# Mutating an antibody Fv against a Leptotrichiaceae excisionase

The target was an excisionase from Leptotrichiaceae, possibly a single domain of it: MKITLTVKEAAEFTKLGEQQIRVGLQRKILPFGIAIGKPSKTRKDFIVYRYHIPIKKVEDYMGIKYDDYLKNIV

The starting antibody Fv, numbered sequentially along each chain, was: VH: QVQLQESGPGLVKPSETLSLTCTVSGFSISGYDWSWIRQPPGKGLEWIGYISYDGSTYFHSPLKSRVTISVDTSKNQFSLKLSSVTAADTAVYYCAKLSFRVGDSDEVPIQRAYWGQGTLVTVSS VL: DIQMTQSPSSLSASVGDRVTITCRASENIYDDLAWYQQKQGKAPKLLLYAADSLEDGVPSRFSGSGSGTDYTLTISSLQPEDFATYFCQHYFNKPPTFGQGTKLEIK

Predicted complex (target, then binder):
Amino acid sequence: MKITLTVKEAAEFTKLGEQQIRVGLQRKILPFGIAIGKPSKTRKDFIVYRYHIPIKKVEDYMGIKYDDYLKNIV
Amino acid sequence: QVQLQESGPGLVKPSETLSLTCTVSGFSISGYDWSWIRQPPGKGLEWIGYISYDGSTYFHSPLKSRVTISVDTSKNQFSLKLSSVTAADTAVYYCAKLSFRVGDSDEVPIQRAYWGQGTLVTVSS
Amino acid sequence: DIQMTQSPSSLSASVGDRVTITCRASENIYDDLAWYQQKQGKAPKLLLYAADSLEDGVPSRFSGSGSGTDYTLTISSLQPEDFATYFCQHYFNKPPTFGQGTKLEIK
Repeated sequence: MKITLTVKEAAEFTKLGEQQIRVGLQRKILPFGIAIGKPSKTRKDFIVYRYHIPIKKVEDYMGIKYDDYLKNIV
Repeated sequence: QVQLQESGPGLVKPSETLSLTCTVSGFSISGYDWSWIRQPPGKGLEWIGYISYDGSTYFHSPLKSRVTISVDTSKNQFSLKLSSVTAADTAVYYCAKLSFRVGDSDEVPIQRAYWGQGTLVTVSS
Repeated sequence: DIQMTQSPSSLSASVGDRVTITCRASENIYDDLAWYQQKQGKAPKLLLYAADSLEDGVPSRFSGSGSGTDYTLTISSLQPEDFATYFCQHYFNKPPTFGQGTKLEIK
């Protein structure tokens, strides 16, 4: 059972750009997920982000169900 | 501590090739992005180009046909060549470690810019 | 390419003044903006990154603000050592580009 979206899936659903979502989550501007950062193991002065984007939070943001969105993709 | 130092001739004749080397100390040149920037006297900063951690290069479009940037990992150096110079290429040339976001990358820089001291290159007969 | 436009081009001010310098990007740069100070004959020195984050060792009188396309550097009480040229630079994508600079002069 799918309970989270990738950045790409969230971008397709919300019509936001992928980078808008990454930066929006990193800076806590967007309400539908979190960005979890860890220092890079291989590159000094870099943070590696992973994202947690619950489907229900994106649905609340959009006002429509993700399953309904998928049924209507042309 | 990361330190960058430019070296090369301070005087270059018109139509010849400007050649500079940046020596990096404090950690390995591999795995990072390295830039050349120039500043004509009394003017602003112009980014020339960079060489990325994967060896790919990107150049400022007006200069692209004349610019080469390369890396020598055995010497921990990267280099700039600018061909067919004119008086308009007279500037202070800086090497720098500048990080920037790549849109499809999960690695995001904590911007900690490191600049060399700069070297004046004069293009004159 | 993203163009960065600074204003003003130059500014005269006295010690103790509050100074603001603005920077506008041609498109959203998502706070991926750095501010540099450059004293004559010296390399640029990083002051702020991520629009409002102060680099280590930079005095707290320097601050940044803004979002989207419009950003501001503020010096809250100008000191004699602050007379310099200031540049903004985005690092949102390649190429990273600079504003044309703002020369801050003593009145």

All structures and effects described here came from a structural model, so they are plausible predictions that no experiment has checked.

## Trial 1: heavy 107 and light 30

Heavy glutamate 107 was mutated to threonine, and light tyrosine 30 to tryptophan. Glu107, in CDR-H3, had a salt bridge to target Arg43, hydrogen-bonded to Ser40 and lay against Val48. Tyr30, in CDR-L1, rested on target Gln20 and Val23 and hydrogen-bonded to the former.

The pair was computed to be favorable and became the working design. Thr107 settled against target Phe46, while Trp30 covered Gln19, Gln20 and Val23 on a target helix. Both traded polar bonds for packing, though this trial could not divide the credit.

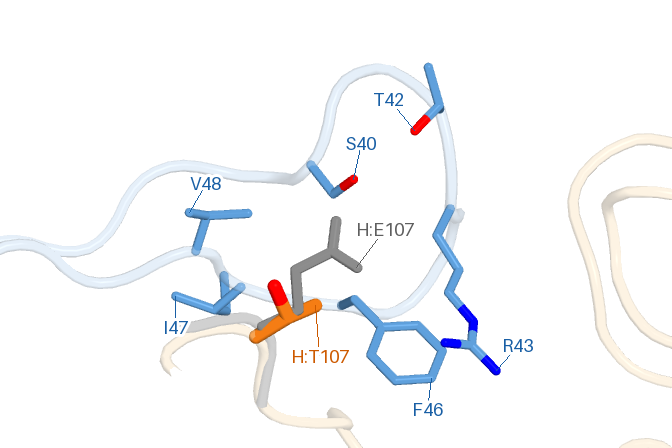
Heavy glutamate 107 to threonine near target Ser40, Arg43, Phe46 and Val48, with the old side chain gray, the new one orange and the target blue. Dashes in these pictures mark polar contacts in a single prediction; the text goes by what most predictions agree on, which may be fewer bonds.

## Trial 2: heavy 105

Heavy serine 105, in CDR-H3, was changed to alanine. The serine had only grazed target Gln19 and Arg22.

This mutation was expected to enhance affinity and was kept. Ala105 packed against Arg22, perhaps because a methyl group suited that side chain's hydrocarbon stretch better than a hydroxyl did.

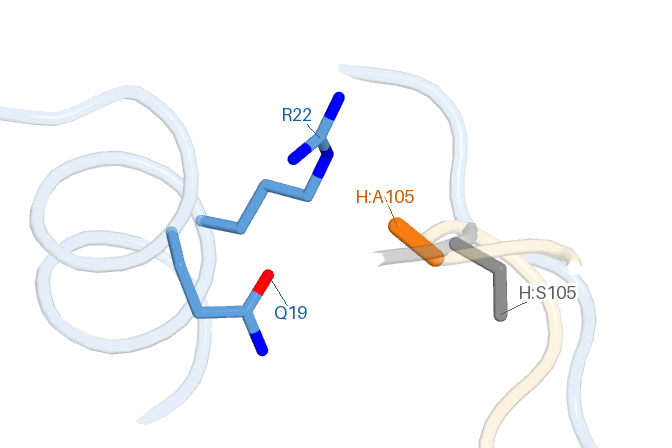
Heavy serine 105 to alanine beside target Gln19 and Arg22.

## Trial 3: heavy 107

Heavy threonine 107, which lay against target Phe46, was returned to glutamate.

Predicted affinity fell, so threonine stayed. Glu107 regained its Arg43 salt bridge and its contact with Val48 but left Phe46. Packing on the aromatic ring was apparently worth more than an ion pair, which carries a cost in shed water.

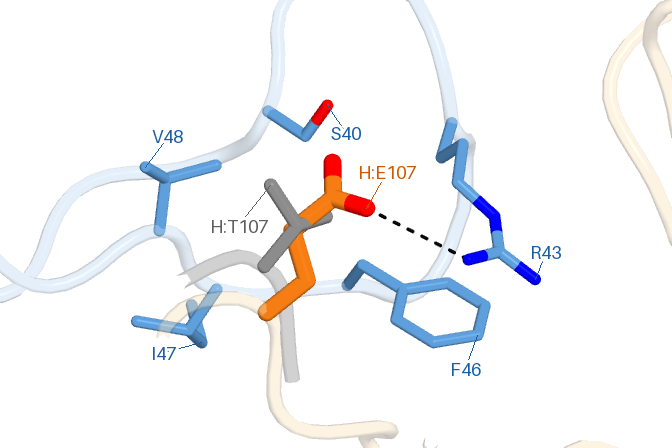
Heavy threonine 107 to glutamate near target Arg43, Phe46 and Val48.

## Trial 4: heavy 97

At the base of CDR-H3, heavy lysine 97 was mutated to asparagine. The lysine had formed a salt bridge with Asp45 in a target loop.

The change was computed to be unfavorable and was dropped. Asn97 hydrogen-bonded to Asp45, and heavy Arg112 took up a salt bridge with it. This rearrangement seemingly could not replace lysine's reach and charge.

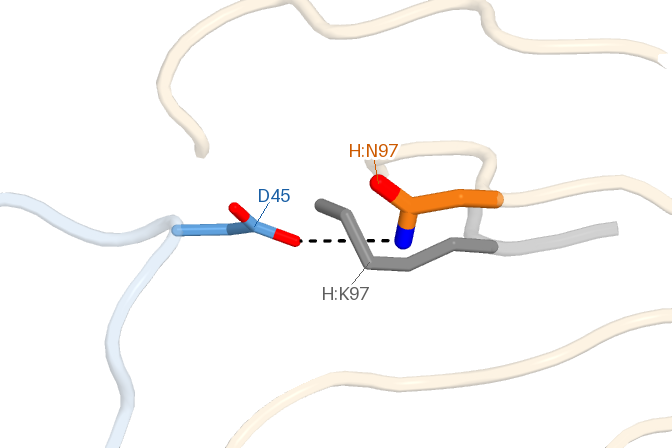
Heavy lysine 97 to asparagine beside target Asp45.

## Trial 5: light 31

Light aspartate 31, in CDR-L1, was lengthened to glutamate. It had held a salt bridge with target Arg27.

The mutation was expected to reduce affinity sharply and was rejected. Glu31 lost the salt bridge and lay against target Ile29 instead. The charge was unchanged, suggesting that the extra methylene fitted this site poorly.

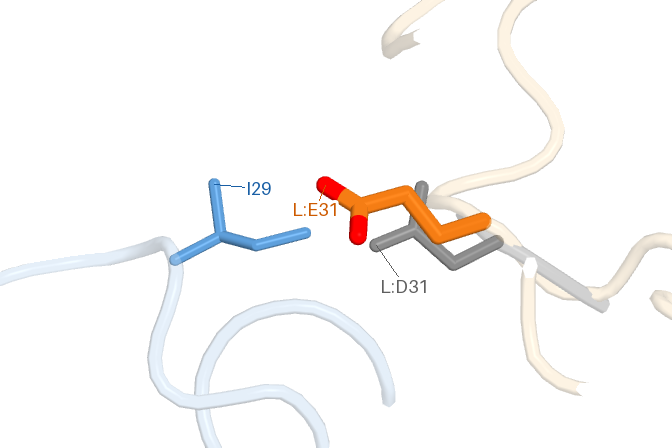
Light aspartate 31 to glutamate near target Ile29, with the old binder laid onto the new pose.

## Trial 6: heavy 106

Heavy aspartate 106 was replaced with valine. This CDR-H3 residue had a salt bridge to target Arg22 and a backbone hydrogen bond to Tyr49, on a target strand.

The computed effect was strongly unfavorable, and aspartate stayed. The model could no longer place the antibody with confidence. Valine could not pair with Arg22, and its branched side chain may also have disturbed the loop's backbone.

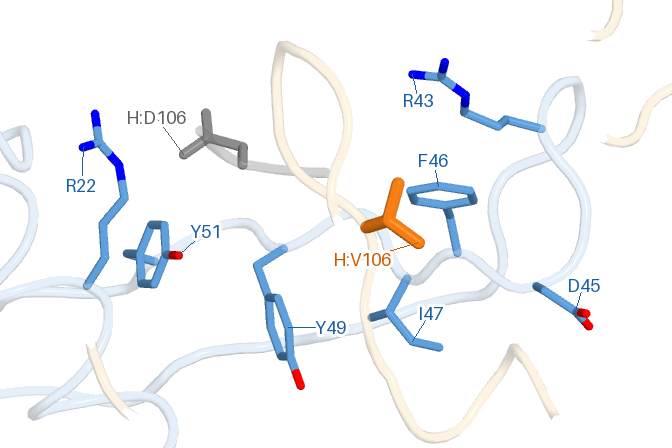
Heavy aspartate 106 to valine near target Arg22 and Tyr49, with the variant laid onto the earlier design's pose.

## Trial 7: heavy 108

Heavy valine 108, also in CDR-H3, was mutated to threonine. The valine had leaned on target Tyr49 while its backbone hydrogen-bonded to that of Ile47.

A large loss of affinity was predicted, and the mutation was discarded. No reliable binding pose emerged. Threonine has nearly valine's shape, so the likely problem was a hydroxyl where the Tyr49 ring favored a methyl group.

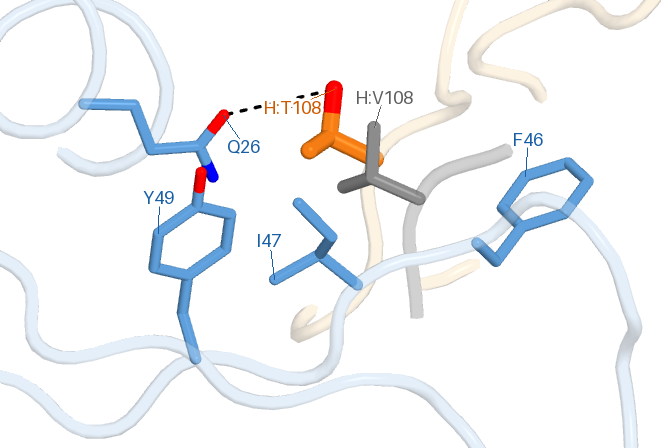
Heavy valine 108 to threonine near target Ile47 and Tyr49.

## Trial 8: light 30

Light tryptophan 30, which spanned target Gln19, Gln20 and Val23, was changed back to tyrosine.

This was computed to be unfavorable, so the working design kept tryptophan. Tyr30 reached Gln19 and Val23 but not Gln20. The broader indole ring probably covered the helix face better.

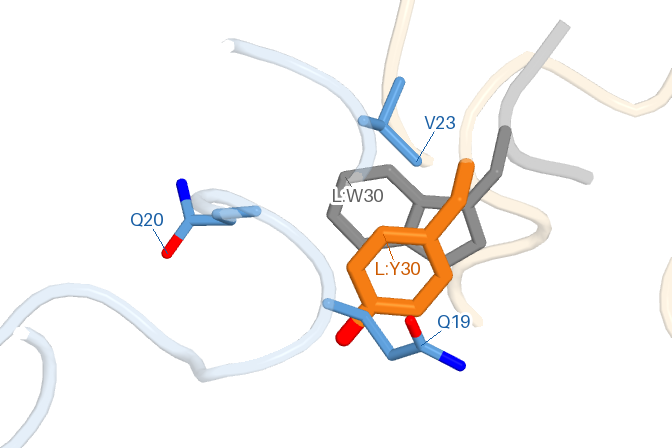
Light tryptophan 30 to tyrosine against target Gln19, Gln20 and Val23.

## Trial 9: heavy 110

Heavy isoleucine 110, in CDR-H3, became serine. It had packed against target Asp45 and Ile47 and shared a backbone hydrogen bond with Asp45.

Expected affinity dropped steeply, and isoleucine was retained. The modelled placement of the antibody became uncertain. Serine could in principle make the same backbone bond, which pointed to hydrophobic bulk as the missing ingredient.

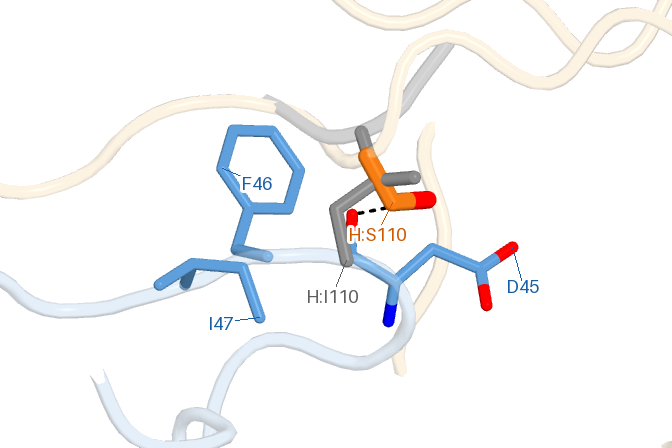
Heavy isoleucine 110 to serine near target Asp45 and Ile47.

## Trial 10: light 92

Light phenylalanine 92, in CDR-L3, was mutated to glutamine. It had touched target Gln19 in the starting design but had no consistent contact in the working design.

The change was expected to enhance affinity and was carried forward. Gln92 made no consistent contact either, although heavy Arg112 now packed on target Asp45. Any benefit was presumably indirect, and the contacts did not clearly explain it.

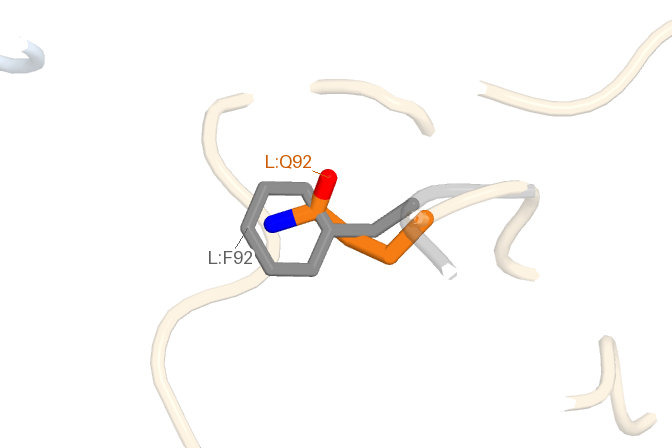
Light phenylalanine 92 to glutamine, with no target residue close enough to draw.

## Trial 11: heavy 100

Heavy phenylalanine 100 was changed to glutamate. This CDR-H3 residue had only brushed target Arg43 and Phe46.

The mutation was computed to be highly unfavorable and was set aside. The model found no convincing pose. Such faint contacts could hardly account for that, so a charge here may have upset the loop's own shape.

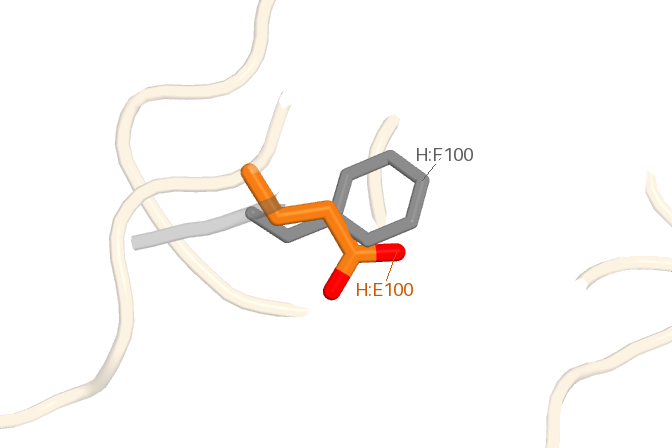
Heavy phenylalanine 100 to glutamate, with no target residue within drawing range.

## Trial 12: heavy 52 and light 31

Heavy serine 52 was mutated to lysine, together with light aspartate 31 to glutamate. Ser52, in CDR-H2, had hydrogen-bonded to target Arg43, and Asp31 had its salt bridge with target Arg27.

The combination was expected to reduce affinity greatly, and neither mutation was kept. Lys52 scarcely reached Arg43, which may have repelled it, and heavy Arg112 lost its packing on target Asp45. Glu31 preserved the Arg27 salt bridge this time. It had already fared badly alone, so the lysine's share of the loss was unclear.

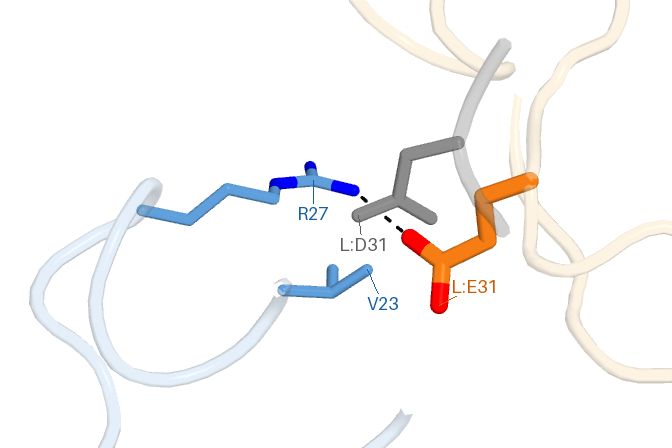
Light aspartate 31 to glutamate near target Val23 and Arg27.

## Trial 13: heavy 32 and light 53

Heavy tyrosine 32 became threonine, and light serine 53 became glutamine. Tyr32, in CDR-H1, had rested on target Lys44 and Asp45, while Ser53, in CDR-L2, had no regular target contact.

Together they were computed to be unfavorable, and the working design stood. Thr32 only skimmed target Lys44 and Phe46, and Gln53 found no partner. Heavy Phe27 and Ser28 gained contacts with target Asp45 and Lys44, respectively, but heavy Ser52 lost Arg43 and heavy Ser99 lost Phe46. Removing the aromatic ring was a plausible cause, though neither mutation was tested alone.

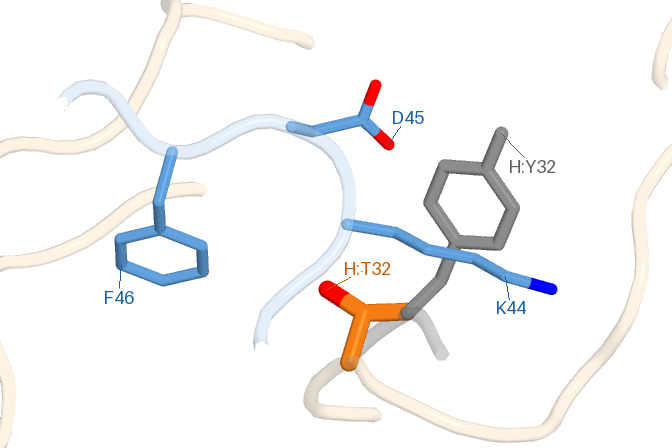
Heavy tyrosine 32 to threonine near target Lys44, Asp45 and Phe46.

## Trial 14: light 30

Light tryptophan 30 was again mutated to tyrosine, now with light Gln92 present. The tryptophan still covered target Gln19, Gln20 and Val23.

Lower affinity was predicted, and tryptophan remained. Tyr30 kept both glutamines but missed Val23, and heavy Ser52 lost its hydrogen bond to target Arg43. Once more, the smaller ring seemed unable to span the whole patch.

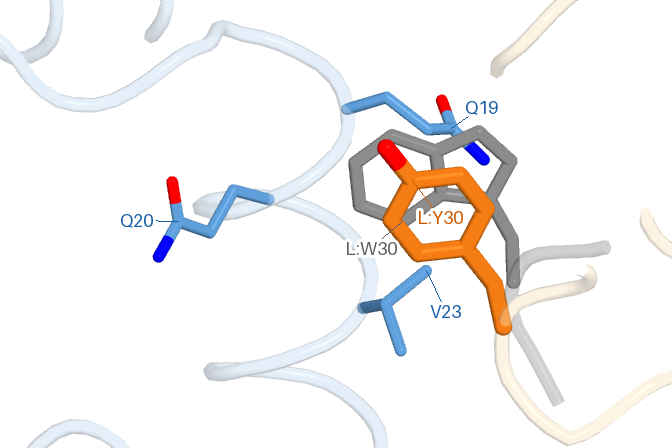
Light tryptophan 30 to tyrosine beside target Gln19, Gln20 and Val23.

## Trial 15: heavy 31

Heavy glycine 31, in CDR-H1, was changed to asparagine. Its backbone had hydrogen-bonded to the backbone of target Lys44.

The computed effect was about neutral, so glycine stayed. Asn31 kept that bond and added packing on Lys44, but heavy Ser30 and Ser52 lost their hydrogen bonds to target Lys44 and Arg43, respectively. The gain and losses may have cancelled.

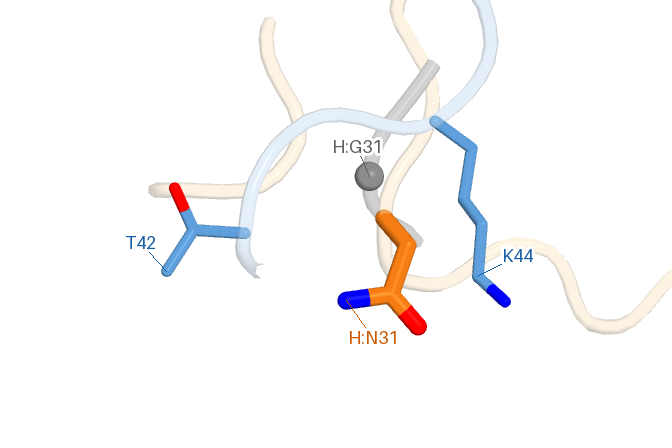
Heavy glycine 31 to asparagine near target Thr42 and Lys44.

## Trial 16: heavy 100

Heavy phenylalanine 100, with its glancing contacts to target Arg43 and Phe46, was mutated to isoleucine.

This was computed to be favorable and entered the working design. Ile100 itself only grazed Phe46, so direct contacts did not explain the gain. Taken with the glutamate result, it suggested that a compact hydrophobic residue best supported the shape of CDR-H3.

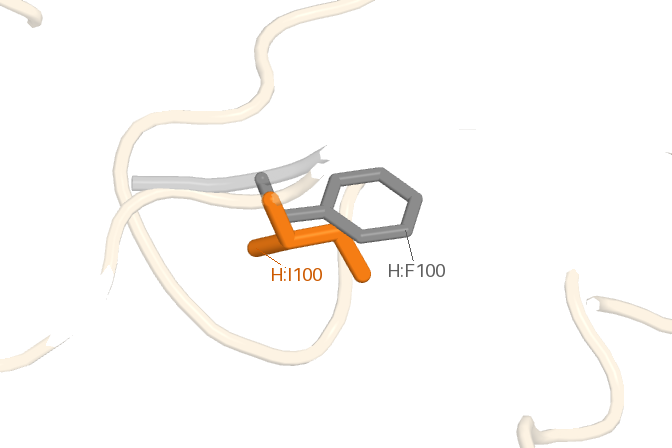
Heavy phenylalanine 100 to isoleucine, with no target residue near enough to show.

## Trial 17: heavy 102

Heavy valine 102 was enlarged to phenylalanine. This CDR-H3 valine had sat against target Phe46.

The mutation was expected to reduce affinity and was not adopted. Phe102 lay on target Arg43 instead, and heavy Ile100 gained a backbone hydrogen bond to that arginine. The ring was probably too bulky for the space beside Phe46.

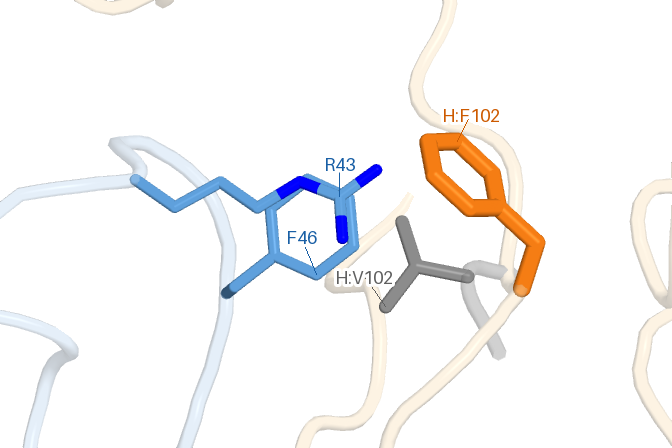
Heavy valine 102 to phenylalanine near target Arg43 and Phe46.

## What the predictions favor

The best design came from trial 16. It carried heavy Ile100, Ala105 and Thr107 with light Trp30 and Gln92, had a confidently modelled interface, and was expected to bind far more tightly than the start.

Its sequence was: VH: QVQLQESGPGLVKPSETLSLTCTVSGFSISGYDWSWIRQPPGKGLEWIGYISYDGSTYFHSPLKSRVTISVDTSKNQFSLKLSSVTAADTAVYYCAKLSIRVGDADTVPIQRAYWGQGTLVTVSS VL: DIQMTQSPSSLSASVGDRVTITCRASENIWDDLAWYQQKQGKAPKLLLYAADSLEDGVPSRFSGSGSGTDYTLTISSLQPEDFATYFCQHYQNKPPTFGQGTKLEIK

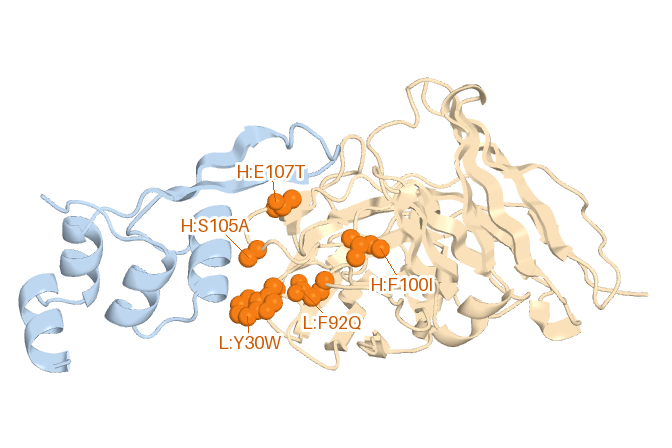
The final complex, with the target pale blue, the binder pale orange and the side chains that differ from the start as orange spheres.

The predictions favored a CDR-H3 running along the target's strand, with the backbones of heavy Asp106, Val108 and Ile110 bonded to target Tyr49, Ile47 and Asp45. Heavy 108 and 110 needed hydrophobic side chains. Target Phe46 was surrounded by small, uncharged residues at heavy 99, 102, 107 and 109. Nearby, isoleucine was preferred at heavy 100 and alanine at heavy 105.

Charge pairing mattered at specific sites: heavy Asp106 with target Arg22, heavy Lys97 with target Asp45, and light Asp31 with target Arg27. Light Asp52 also paired with Arg27, and heavy Asp33 with Arg43, though neither was varied. The target's helix face favored a broad tryptophan at light 30, while heavy Tyr32, Ser52 and Tyr53 lined the target loop from Thr42 to Asp45.

The predictions argued against polar replacements at heavy 108 and 110, a negative charge at heavy 100, removing the charge at heavy 97 or 106, and lengthening light Asp31. They also disfavored giving up packing on target Phe46 to reach Arg43, whether with glutamate at heavy 107 or phenylalanine at heavy 102.